# A helical minibinder against the bS18 alanine N-acetyltransferase

The site on [ribosomal protein bS18]-alanine N-acetyltransferase posed a problem of mixed chemistry. Acidic side chains lay among hydrophobic ones on its strands, while the surrounding loops presented both amides and aromatic rings. A binder had to cover nonpolar surface while leaving polar groups with either a partner or access to water.

Target sequence: MIEIKRIQQQPDLAPAIYAVMAAVYLVSPWTLEQIQADLSQDQTWYALAYDGAEVIGFLAVQENLFEAEVLQIAVKGAYQGQGIASALFAQLPTDKEIFLEVRQSNQRAQAFYKKEKMAVIAERKAYYHDPVEDAIIMKREIDEG

Starting minibinder, 63 residues: MTEEELEAEKIFQIFQMVVNRRKTLGWPLDDYGDILEYFRNRGFDEESLEILDRIWADYQAER

Modelled complex:
């Protein structure tokens, strides 16, 4: 049974989050130290997906009074296709606009975000590096009617 | 709070989020062009970007 837990200001969980990043990517986009720093910020919270004691997925969110931004979402390969990413995304506020950036080439992530009611609003040329690539900027509107 | 004051507070809070994220990622904190593009992509108009200019000037003066 997969459980979702929201955590905030718990940098000691950084190794578990790093392990997910390392399992999903050939090279983790964030270092352990960067994850620790991110977990220590007032405005940042994570939703963690647990299989027993093991963290197998997460959503990293930066949020203020007006909006939220998805910084990262990842689910280990063996757990994909089970609705876990959708359950993580469901933790986002419904009374704020949600923003994110995604590589233009990452069509699978874009399709997932569109299914989660995100819409393309802009592009940023050469935003990503290693390799250099444009970003797609996406927004989800407030659903308060 | 007036609409203008609320917009300024929103821009300030987003600016703080952007700076904090750049610190976490090790990205340059003095690249105003990149920060400005972040705000433009979110649809802030020129009046709002003038508020950002003032926030940036204050930030630069404190460094």
């Amino acid at each position: 049974m997969i459980e979702i837990k929201r955590i905030q200001q718990q940098p000691d969980l950084a190794p578990a989050i790093y392990a997910v990043m390392a399992a999903v990517y050939l090279v983790s986009p964030w270092t352990l130290e960067q994850i620790q720093a991110d977990l220590s910020q007032d405005q940042t919270w994570y939703a963690l997906a647990y299989d027993g004691a093991e963290v197998i997925g997460f959503l990293a969110v930066q949020e203020n009074l007006f909006e939220a931004e998805v910084l990262q979402i990842a689910v280990k390969g063996a757990y994909q296709g089970q609705g876990i990413a959708s359950a993580l995304f469901a933790q986002l506020p419904t009374d704020k606009e949600i923003f994110l950036e995604v590589r233009q080439s990452n069509q699978r992530a874009q399709a997932f975000y569109k299914k989660e009611k995100m819409a393309v609003i802009a592009e940023r040329k050469a935003y990503y590096h290693d390799p250099v690539e444009d970003a797609i900027i996406m927004k989800r509107e407030i659903d308060e009617g | 709070m007036t609409e203008e004051e609320l917009e300024a507070e929103k821009i300030f809070q987003i600016f703080q989020m952007v700076v904090n994220r750049r610190k976490t990622l090790g990205w340059p904190l003095d690249d105003y062009g990149d920060i400005l593009e972040y705000f433009r992509n979110r649809g802030f108009d020129e009046e709002s970007l003038e508020i950002l200019d003032r926030i940036w000037a204050d930030y630069q003066a404190e460094r």

All structures and binding outcomes here came from computation rather than experiment. Each variant was built on, and compared with, the current lead, meaning the best design up to that point.

## Variant 1: N20Q and T24V

On binder helix 1, Asn20 hydrogen-bonded to target Gln43, while Thr24 touched target Ala37 and Asp38 and hydrogen-bonded to Gln41. With N20Q and T24V, the design was a better predicted binder and became the current lead. Both new side chains rested against target Gln41, and Val24 also met Asp38. Packing may have outweighed the lost hydrogen bonds, though neither mutation was tested alone.

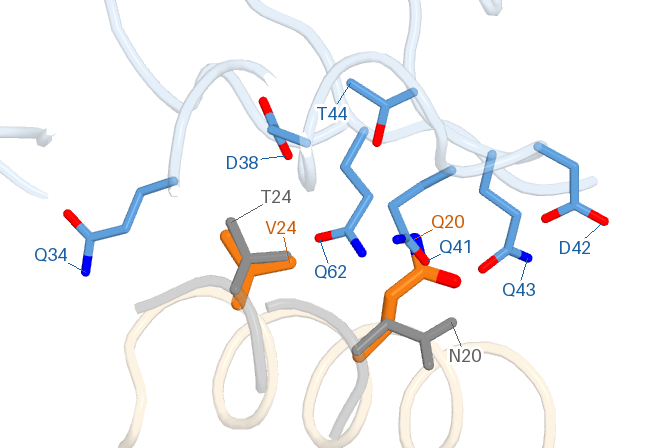
T24V and N20Q, with old side chains in gray, new ones in orange, and target residues including Asp38, Gln41 and Gln43 in blue. Here and below, any dashes link polar atoms that lie close in one sampled model; only those that persist from model to model count as bonds in the text.

## Variant 2: L25A and R42V

L25A shortened a leucine lying against target Trp30. On helix 2, R42V replaced an arginine that formed salt bridges with target Glu67 and Glu69 and touched Phe99. The modelled interaction got weaker, and both mutations were dropped. Ala25 offered only a backbone hydrogen bond to target Gln34, and Val42 kept only Phe99. Losing either the tryptophan contact or the charge pairing could have been responsible.

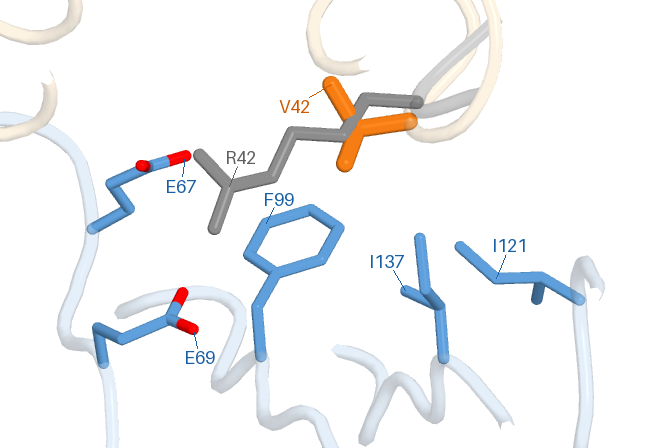
R42V beside target Glu67, Glu69 and Phe99.

## Variant 3: I14V and M17L

I14V and M17L altered helix 1, where Ile14 touched target Glu67 and Met17 lay along target Gln62 and Asn64. The calculation disfavored the pair. Val14 only grazed the target, whereas Leu17 retained the methionine's partners and added target Gln43. These contacts did not settle which mutation was at fault.

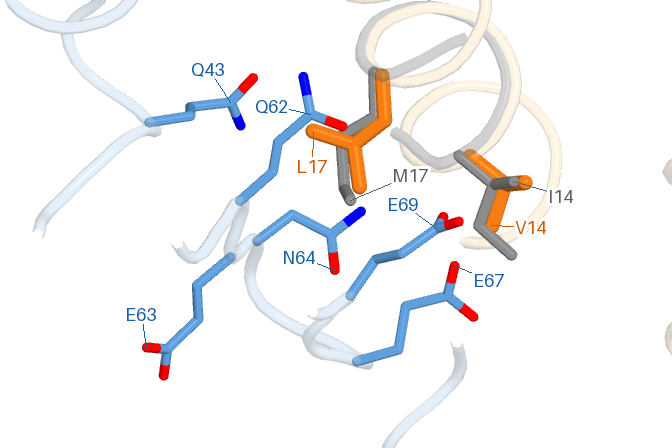
M17L and I14V near target Gln62, Asn64 and Glu67.

## Variant 4: L6F and L25Y

L6F and L25Y put aromatic rings in place of helix 1 leucines that touched target Phe66 and Trp30, respectively. This variant was a poorer predicted binder and was set aside. Both contacts survived, and Tyr25 also reached target Gln34, so no lost contact explained the result. The rings may have fitted less comfortably.

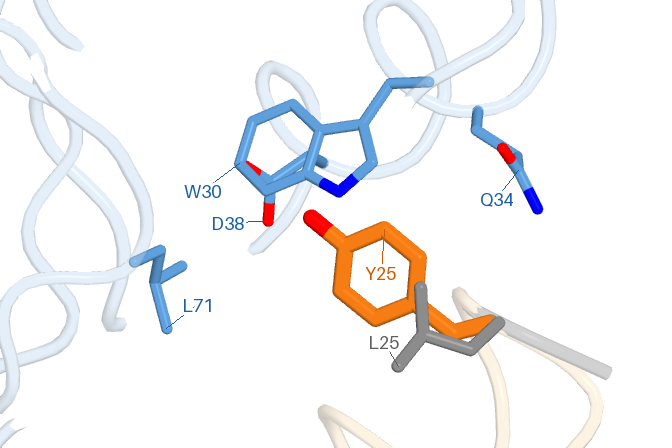
L25Y with target Trp30, Gln34, Asp38 and Leu71.

## Variant 5: N41L

N41L replaced a helix 2 amide that sat against target Ala122 and Arg124. The mutation was expected to enhance affinity and joined the current lead. Leu41 kept both neighbours and extended to target Ile137. A nonpolar side chain probably suited this patch of alanine, isoleucine and the arginine's aliphatic stem.

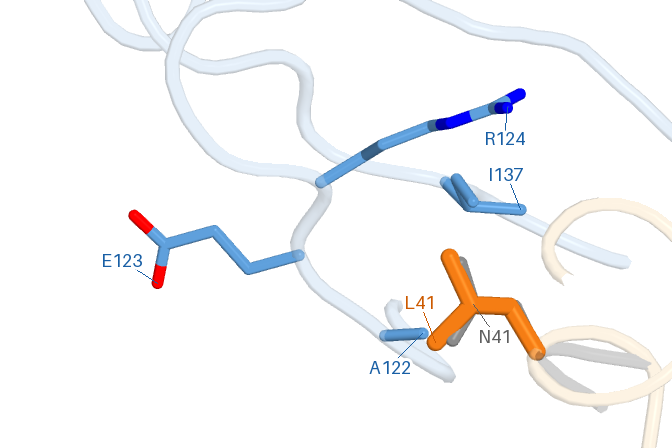
N41L against target Ala122, Arg124 and Ile137.

## Variant 6: E37Y and L41M

On helix 2, E37Y replaced a glutamate touching target Arg124, and L41M replaced the leucine spanning target Ala122, Arg124 and Ile137. The modelled interaction became much weaker, so neither was kept. Tyr37 stayed against Arg124 and hydrogen-bonded to the target's Glu123 backbone, but Met41 held only Ala122. Reduced packing and the removal of an acid beside the arginine were both plausible causes.

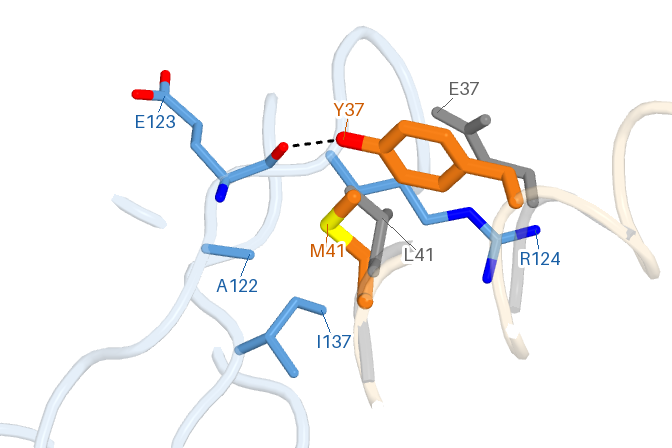
L41M and E37Y by target Ala122, Glu123, Arg124 and Ile137.

## Variant 7: L25H

L25H placed a polar ring where the binder's leucine touched target Trp30 and made a backbone hydrogen bond to Gln34. It was expected to reduce affinity, and the leucine stayed. His25 hydrogen-bonded to target Trp30 and Asp38, while binder Leu41 lost target Ile137. The new bonds perhaps failed to repay the cost of removing water from histidine.

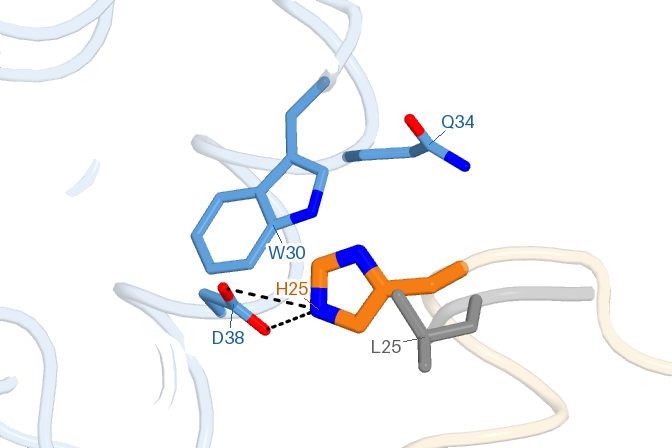
L25H among target Trp30, Gln34 and Asp38.

## Variant 8: Y38K and L41N

Y38K removed a helix 2 tyrosine hydrogen-bonded to target Glu69, and L41N restored asparagine in place of the leucine on the target's Ile137 patch. Predicted binding was about the same, and the current lead stood. Lys38 formed salt bridges with target Glu69 and Glu101, while Asn41 fell short of Ile137. Since leucine had outperformed asparagine earlier, the lysine probably offset the reversion.

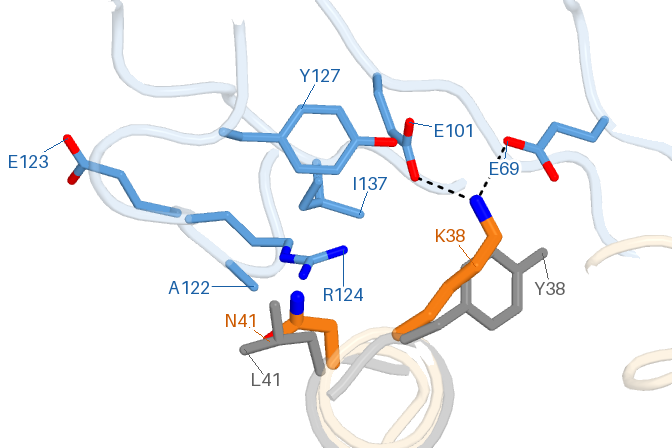
L41N and Y38K with target Glu69, Glu101, Arg124 and Ile137.

## Variant 9: E9A, Q20R and D34E

Binder Glu9 touched target Phe66, Gln20 met target Gln41 and hydrogen-bonded to Thr44, and Asp34 paired with target Arg124. Combining E9A, Q20R and D34E gave a poorer predicted binder, which was discarded. Ala9 and Glu34 preserved their contacts, but Arg20 lost the Thr44 bond. Binder Arg42 also traded target Glu69 and Glu101 for Glu67, and either change may have mattered.

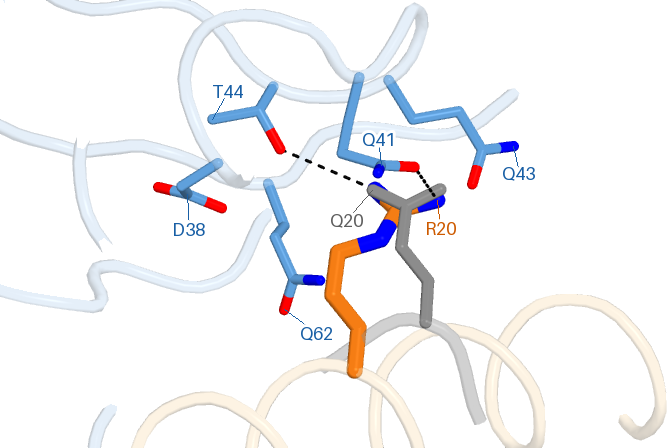
Q20R near target Gln41, Gln43 and Thr44.

## Variant 10: L6R, K10F and Q20K

L6R and K10F changed helix 1 residues flanking target Phe66, and Q20K replaced the glutamine engaging target Gln41 and Thr44. The calculation strongly disfavored this set. Phe10 remained on Phe66, but Arg6 found no stable partner and Lys20 hardly reached the target. Binder Glu9 and Ile14 also lost contacts, suggesting that the helix sat less snugly.

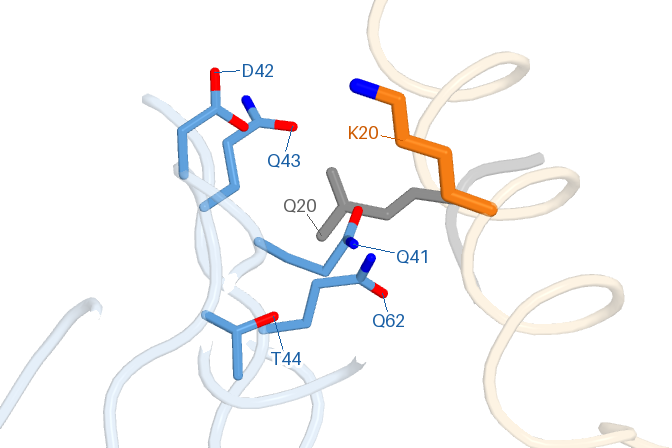
Q20K beside target Gln41, Asp42 and Thr44.

## Variant 11: R21Y

R21Y replaced a helix 1 arginine that formed a salt bridge with target Glu69, hydrogen-bonded to Gln62 and touched Leu71. The modelled interaction was essentially unchanged, and the mutation was not adopted. Tyr21 retained only Leu71, while contacts shifted elsewhere. The arginine's polar interactions thus appeared replaceable.

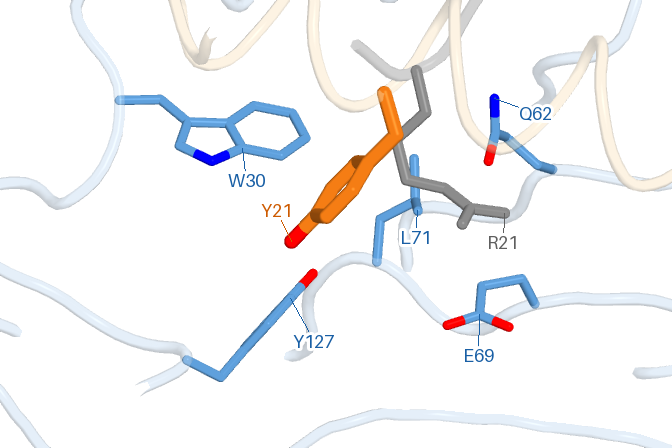
R21Y with target Gln62, Glu69 and Leu71.

## Variant 12: Y38F and L41E

Y38F removed the hydroxyl from the tyrosine bonded to target Glu69, and L41E put an acid where leucine covered target Ala122, Arg124 and Ile137. Together they were expected to reduce affinity and were rejected. Phe38 made only marginal contact, while Glu41 kept the leucine's neighbours and gained a salt bridge to Arg124. Partly burying a carboxylate may have cost more than that bridge returned, although Y38F could have contributed.

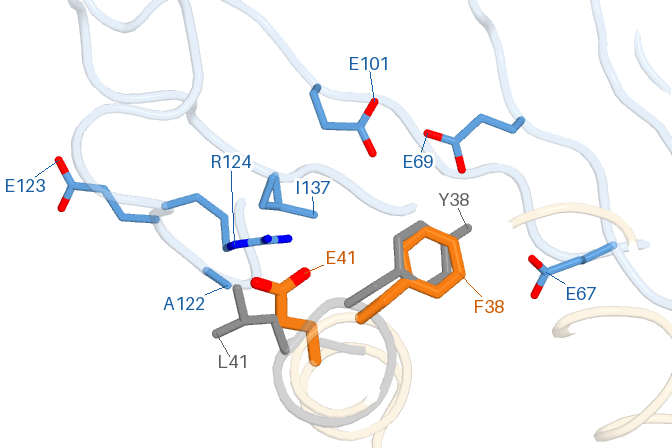
L41E and Y38F near target Glu69, Arg124 and Ile137.

## Variant 13: E37Y and R42P

E37Y replaced the glutamate against target Arg124, and R42P replaced the arginine that paired with target Glu69 and Glu101 and touched Phe99. The result was a far poorer predicted binder and was abandoned. It could not be placed reliably on the target, so its contacts were unknown. Proline removed a positive charge and may have distorted helix 2, but E37Y had also featured in an earlier large setback.

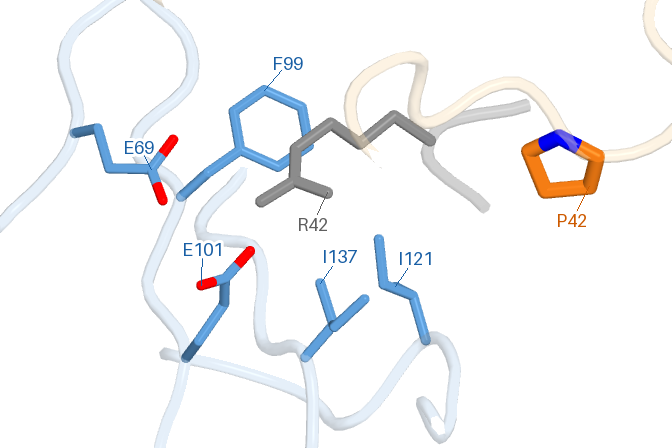
R42P, with the variant overlaid on the earlier design's pose, near target Glu69, Phe99 and Glu101.

## Variant 14: K10W

K10W exchanged the lysine lying against target Phe66 for a bulky indole. The modelled interaction weakened, so the lysine remained. Trp10 still touched Phe66 and hydrogen-bonded to target Glu67, while binder Arg42 switched from target Glu69 and Glu101 to Glu67. That shift, or the loss of positive charge near an acidic surface, may have been the cause.

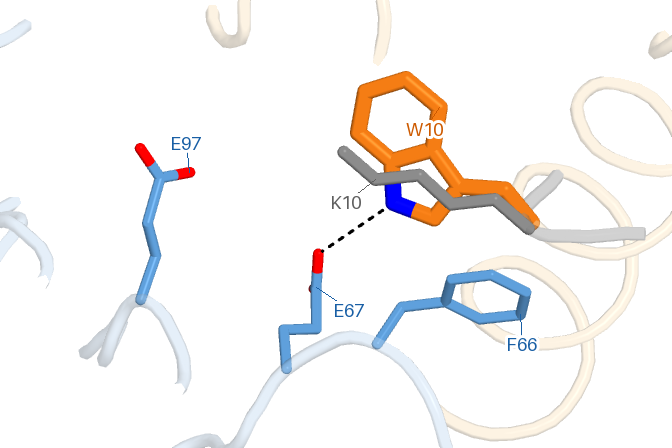
K10W beside target Phe66, Glu67 and Glu97.

## Variant 15: I14A, D34E and Y38H

I14A trimmed the isoleucine touching target Glu67, D34E lengthened the acid paired with target Arg124, and Y38H replaced the tyrosine bonded to target Glu69. The calculation favored the combination, which became the current lead. Glu34 preserved the salt bridge and backbone hydrogen bond, while Ala14 and His38 only brushed the target. Binder Gln13 gained packing and a hydrogen bond with target Leu65 but lost its bond to Asn64. The binder may have settled differently, though no single mutation could be credited.

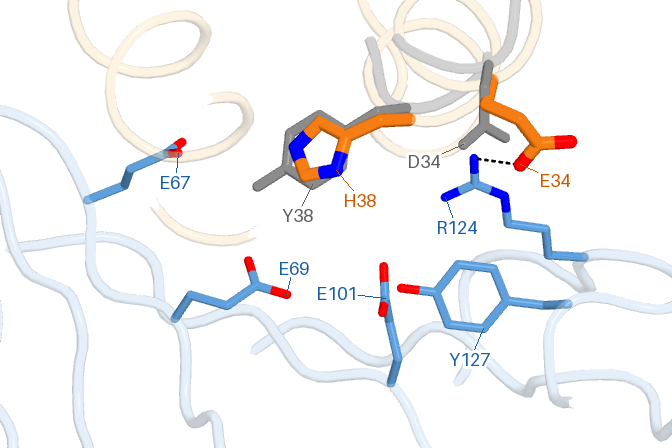
Y38H and D34E with target Glu69, Glu101 and Arg124.

## Variant 16: E62N

E62N neutralized a residue on binder helix 3 that had no lasting contact with the target. Expected affinity stayed about level, and the glutamate was retained. Asn62 was likewise unengaged, consistent with a position outside the interface.

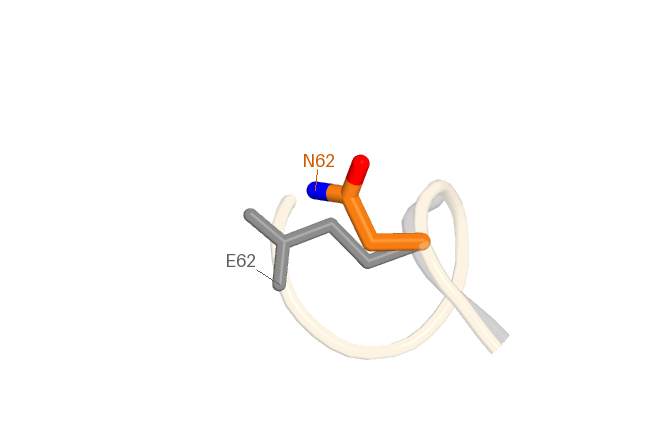
E62N, with no target residue near enough to be drawn.

## Variant 17: Q13S, V24L and E34N

Binder Gln13 lay along target Asn64, Leu65 and Phe66, Val24 nestled among target Gln34, Ala37, Asp38 and Gln41, and Glu34 paired with target Arg124. Introducing Q13S, V24L and E34N produced a poorer predicted binder, which was not kept. Ser13 lost Leu65, Leu24 reached target Trp30 but left Ala37 and Gln41, and Asn34 held Arg124 by hydrogen bonds alone. Any of these changes could have contributed.

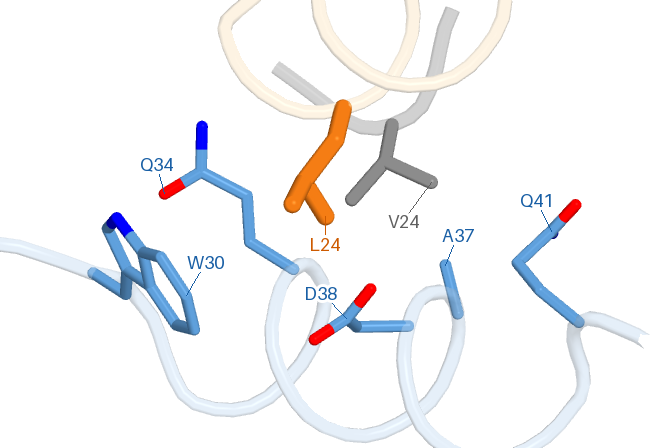
V24L among target Trp30, Gln34, Ala37, Asp38 and Gln41.

## Variant 18: E3P and F44Y

E3P, near the start of helix 1, and F44Y, in the loop after helix 2, changed residues with no persistent target contact. The modelled interaction got stronger, and both entered the current lead. Pro3 remained unengaged and Tyr44 only skimmed target Glu67, so the contacts did not explain the gain.

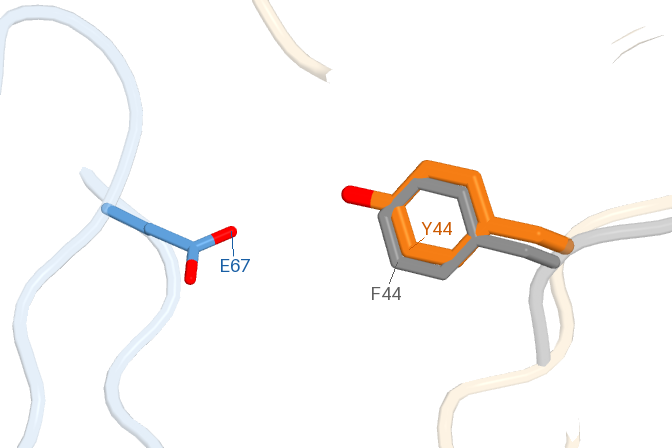
F44Y near target Glu67.

## Variant 19: V24T and R42K

V24T restored threonine where valine met target Gln34, Ala37, Asp38 and Gln41. R42K replaced the arginine that bridged target Glu69 and Glu101 beside Phe99. The pair was disfavored by the calculation and left out. Thr24 kept only Asp38, while Lys42 still touched Phe99 but paired with Glu67 and Glu69. Thinner packing or the lost Glu101 bridge may have been responsible.

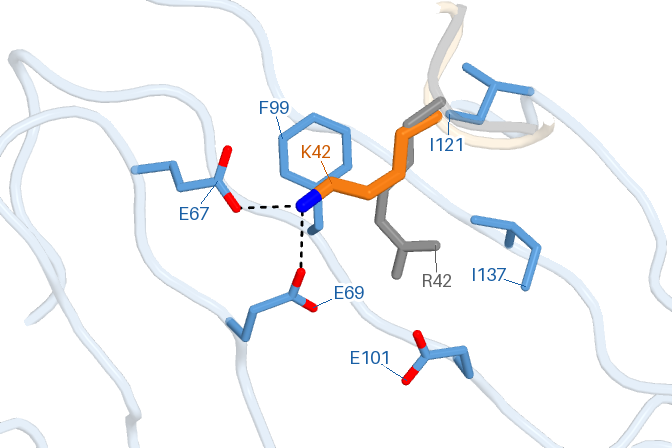
R42K with target Glu67, Glu69, Phe99 and Glu101.

## The resulting design

Variant 18 was the best overall and a far better predicted binder than the starting design, with a confidently modelled interface. It carried E3P, I14A, N20Q, T24V, D34E, Y38H, N41L and F44Y.

Final sequence: MTPEELEAEKIFQAFQMVVQRRKVLGWPLDDYGEILEHFRLRGYDEESLEILDRIWADYQAER

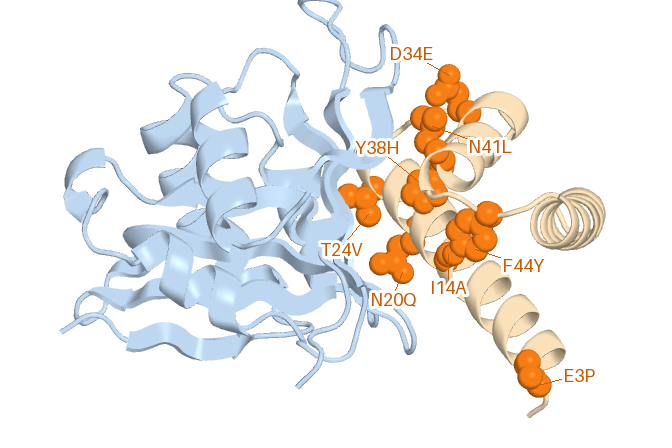
The final complex, with the target in pale blue, the binder in pale orange and side chains that differ from the start as orange spheres.

## What the predictions favored for this target

On binder helix 2, the clearest preference was for leucine at position 41, against target Ala122, Arg124 and Ile137. The favored designs also kept acids at binder positions 34 and 37 beside target Arg124, and arginine at 42, which in the final model joined target Glu69 and Glu101 next to Phe99. The evidence for these charged positions came only from combined mutations.

On helix 1, the predictions favored moderately sized nonpolar side chains: Val24 against the target helix bearing Ala37 and Asp38, Leu25 on target Trp30, and Met17 along target Gln62 to Asn64. Binder Glu9, Lys10 and Gln13 surrounded target Phe66, with Lys10 also pairing with target Glu97, while binder Gln20 met target Gln41. Of these positions, only 10 and 25 were tested singly.

The calculations argued against histidine at binder position 25 and tryptophan at 10, even though both added hydrogen bonds. Less directly, they discouraged methionine or glutamate at 41, tyrosine at 37, a positive charge at 20 and the replacements tried for Arg42. By contrast, the polar contacts of binder Arg21 and Tyr38 appeared dispensable. Overall, the predictions favored well-fitted aliphatic packing, flanked by complementary charges, over simply adding polar bonds.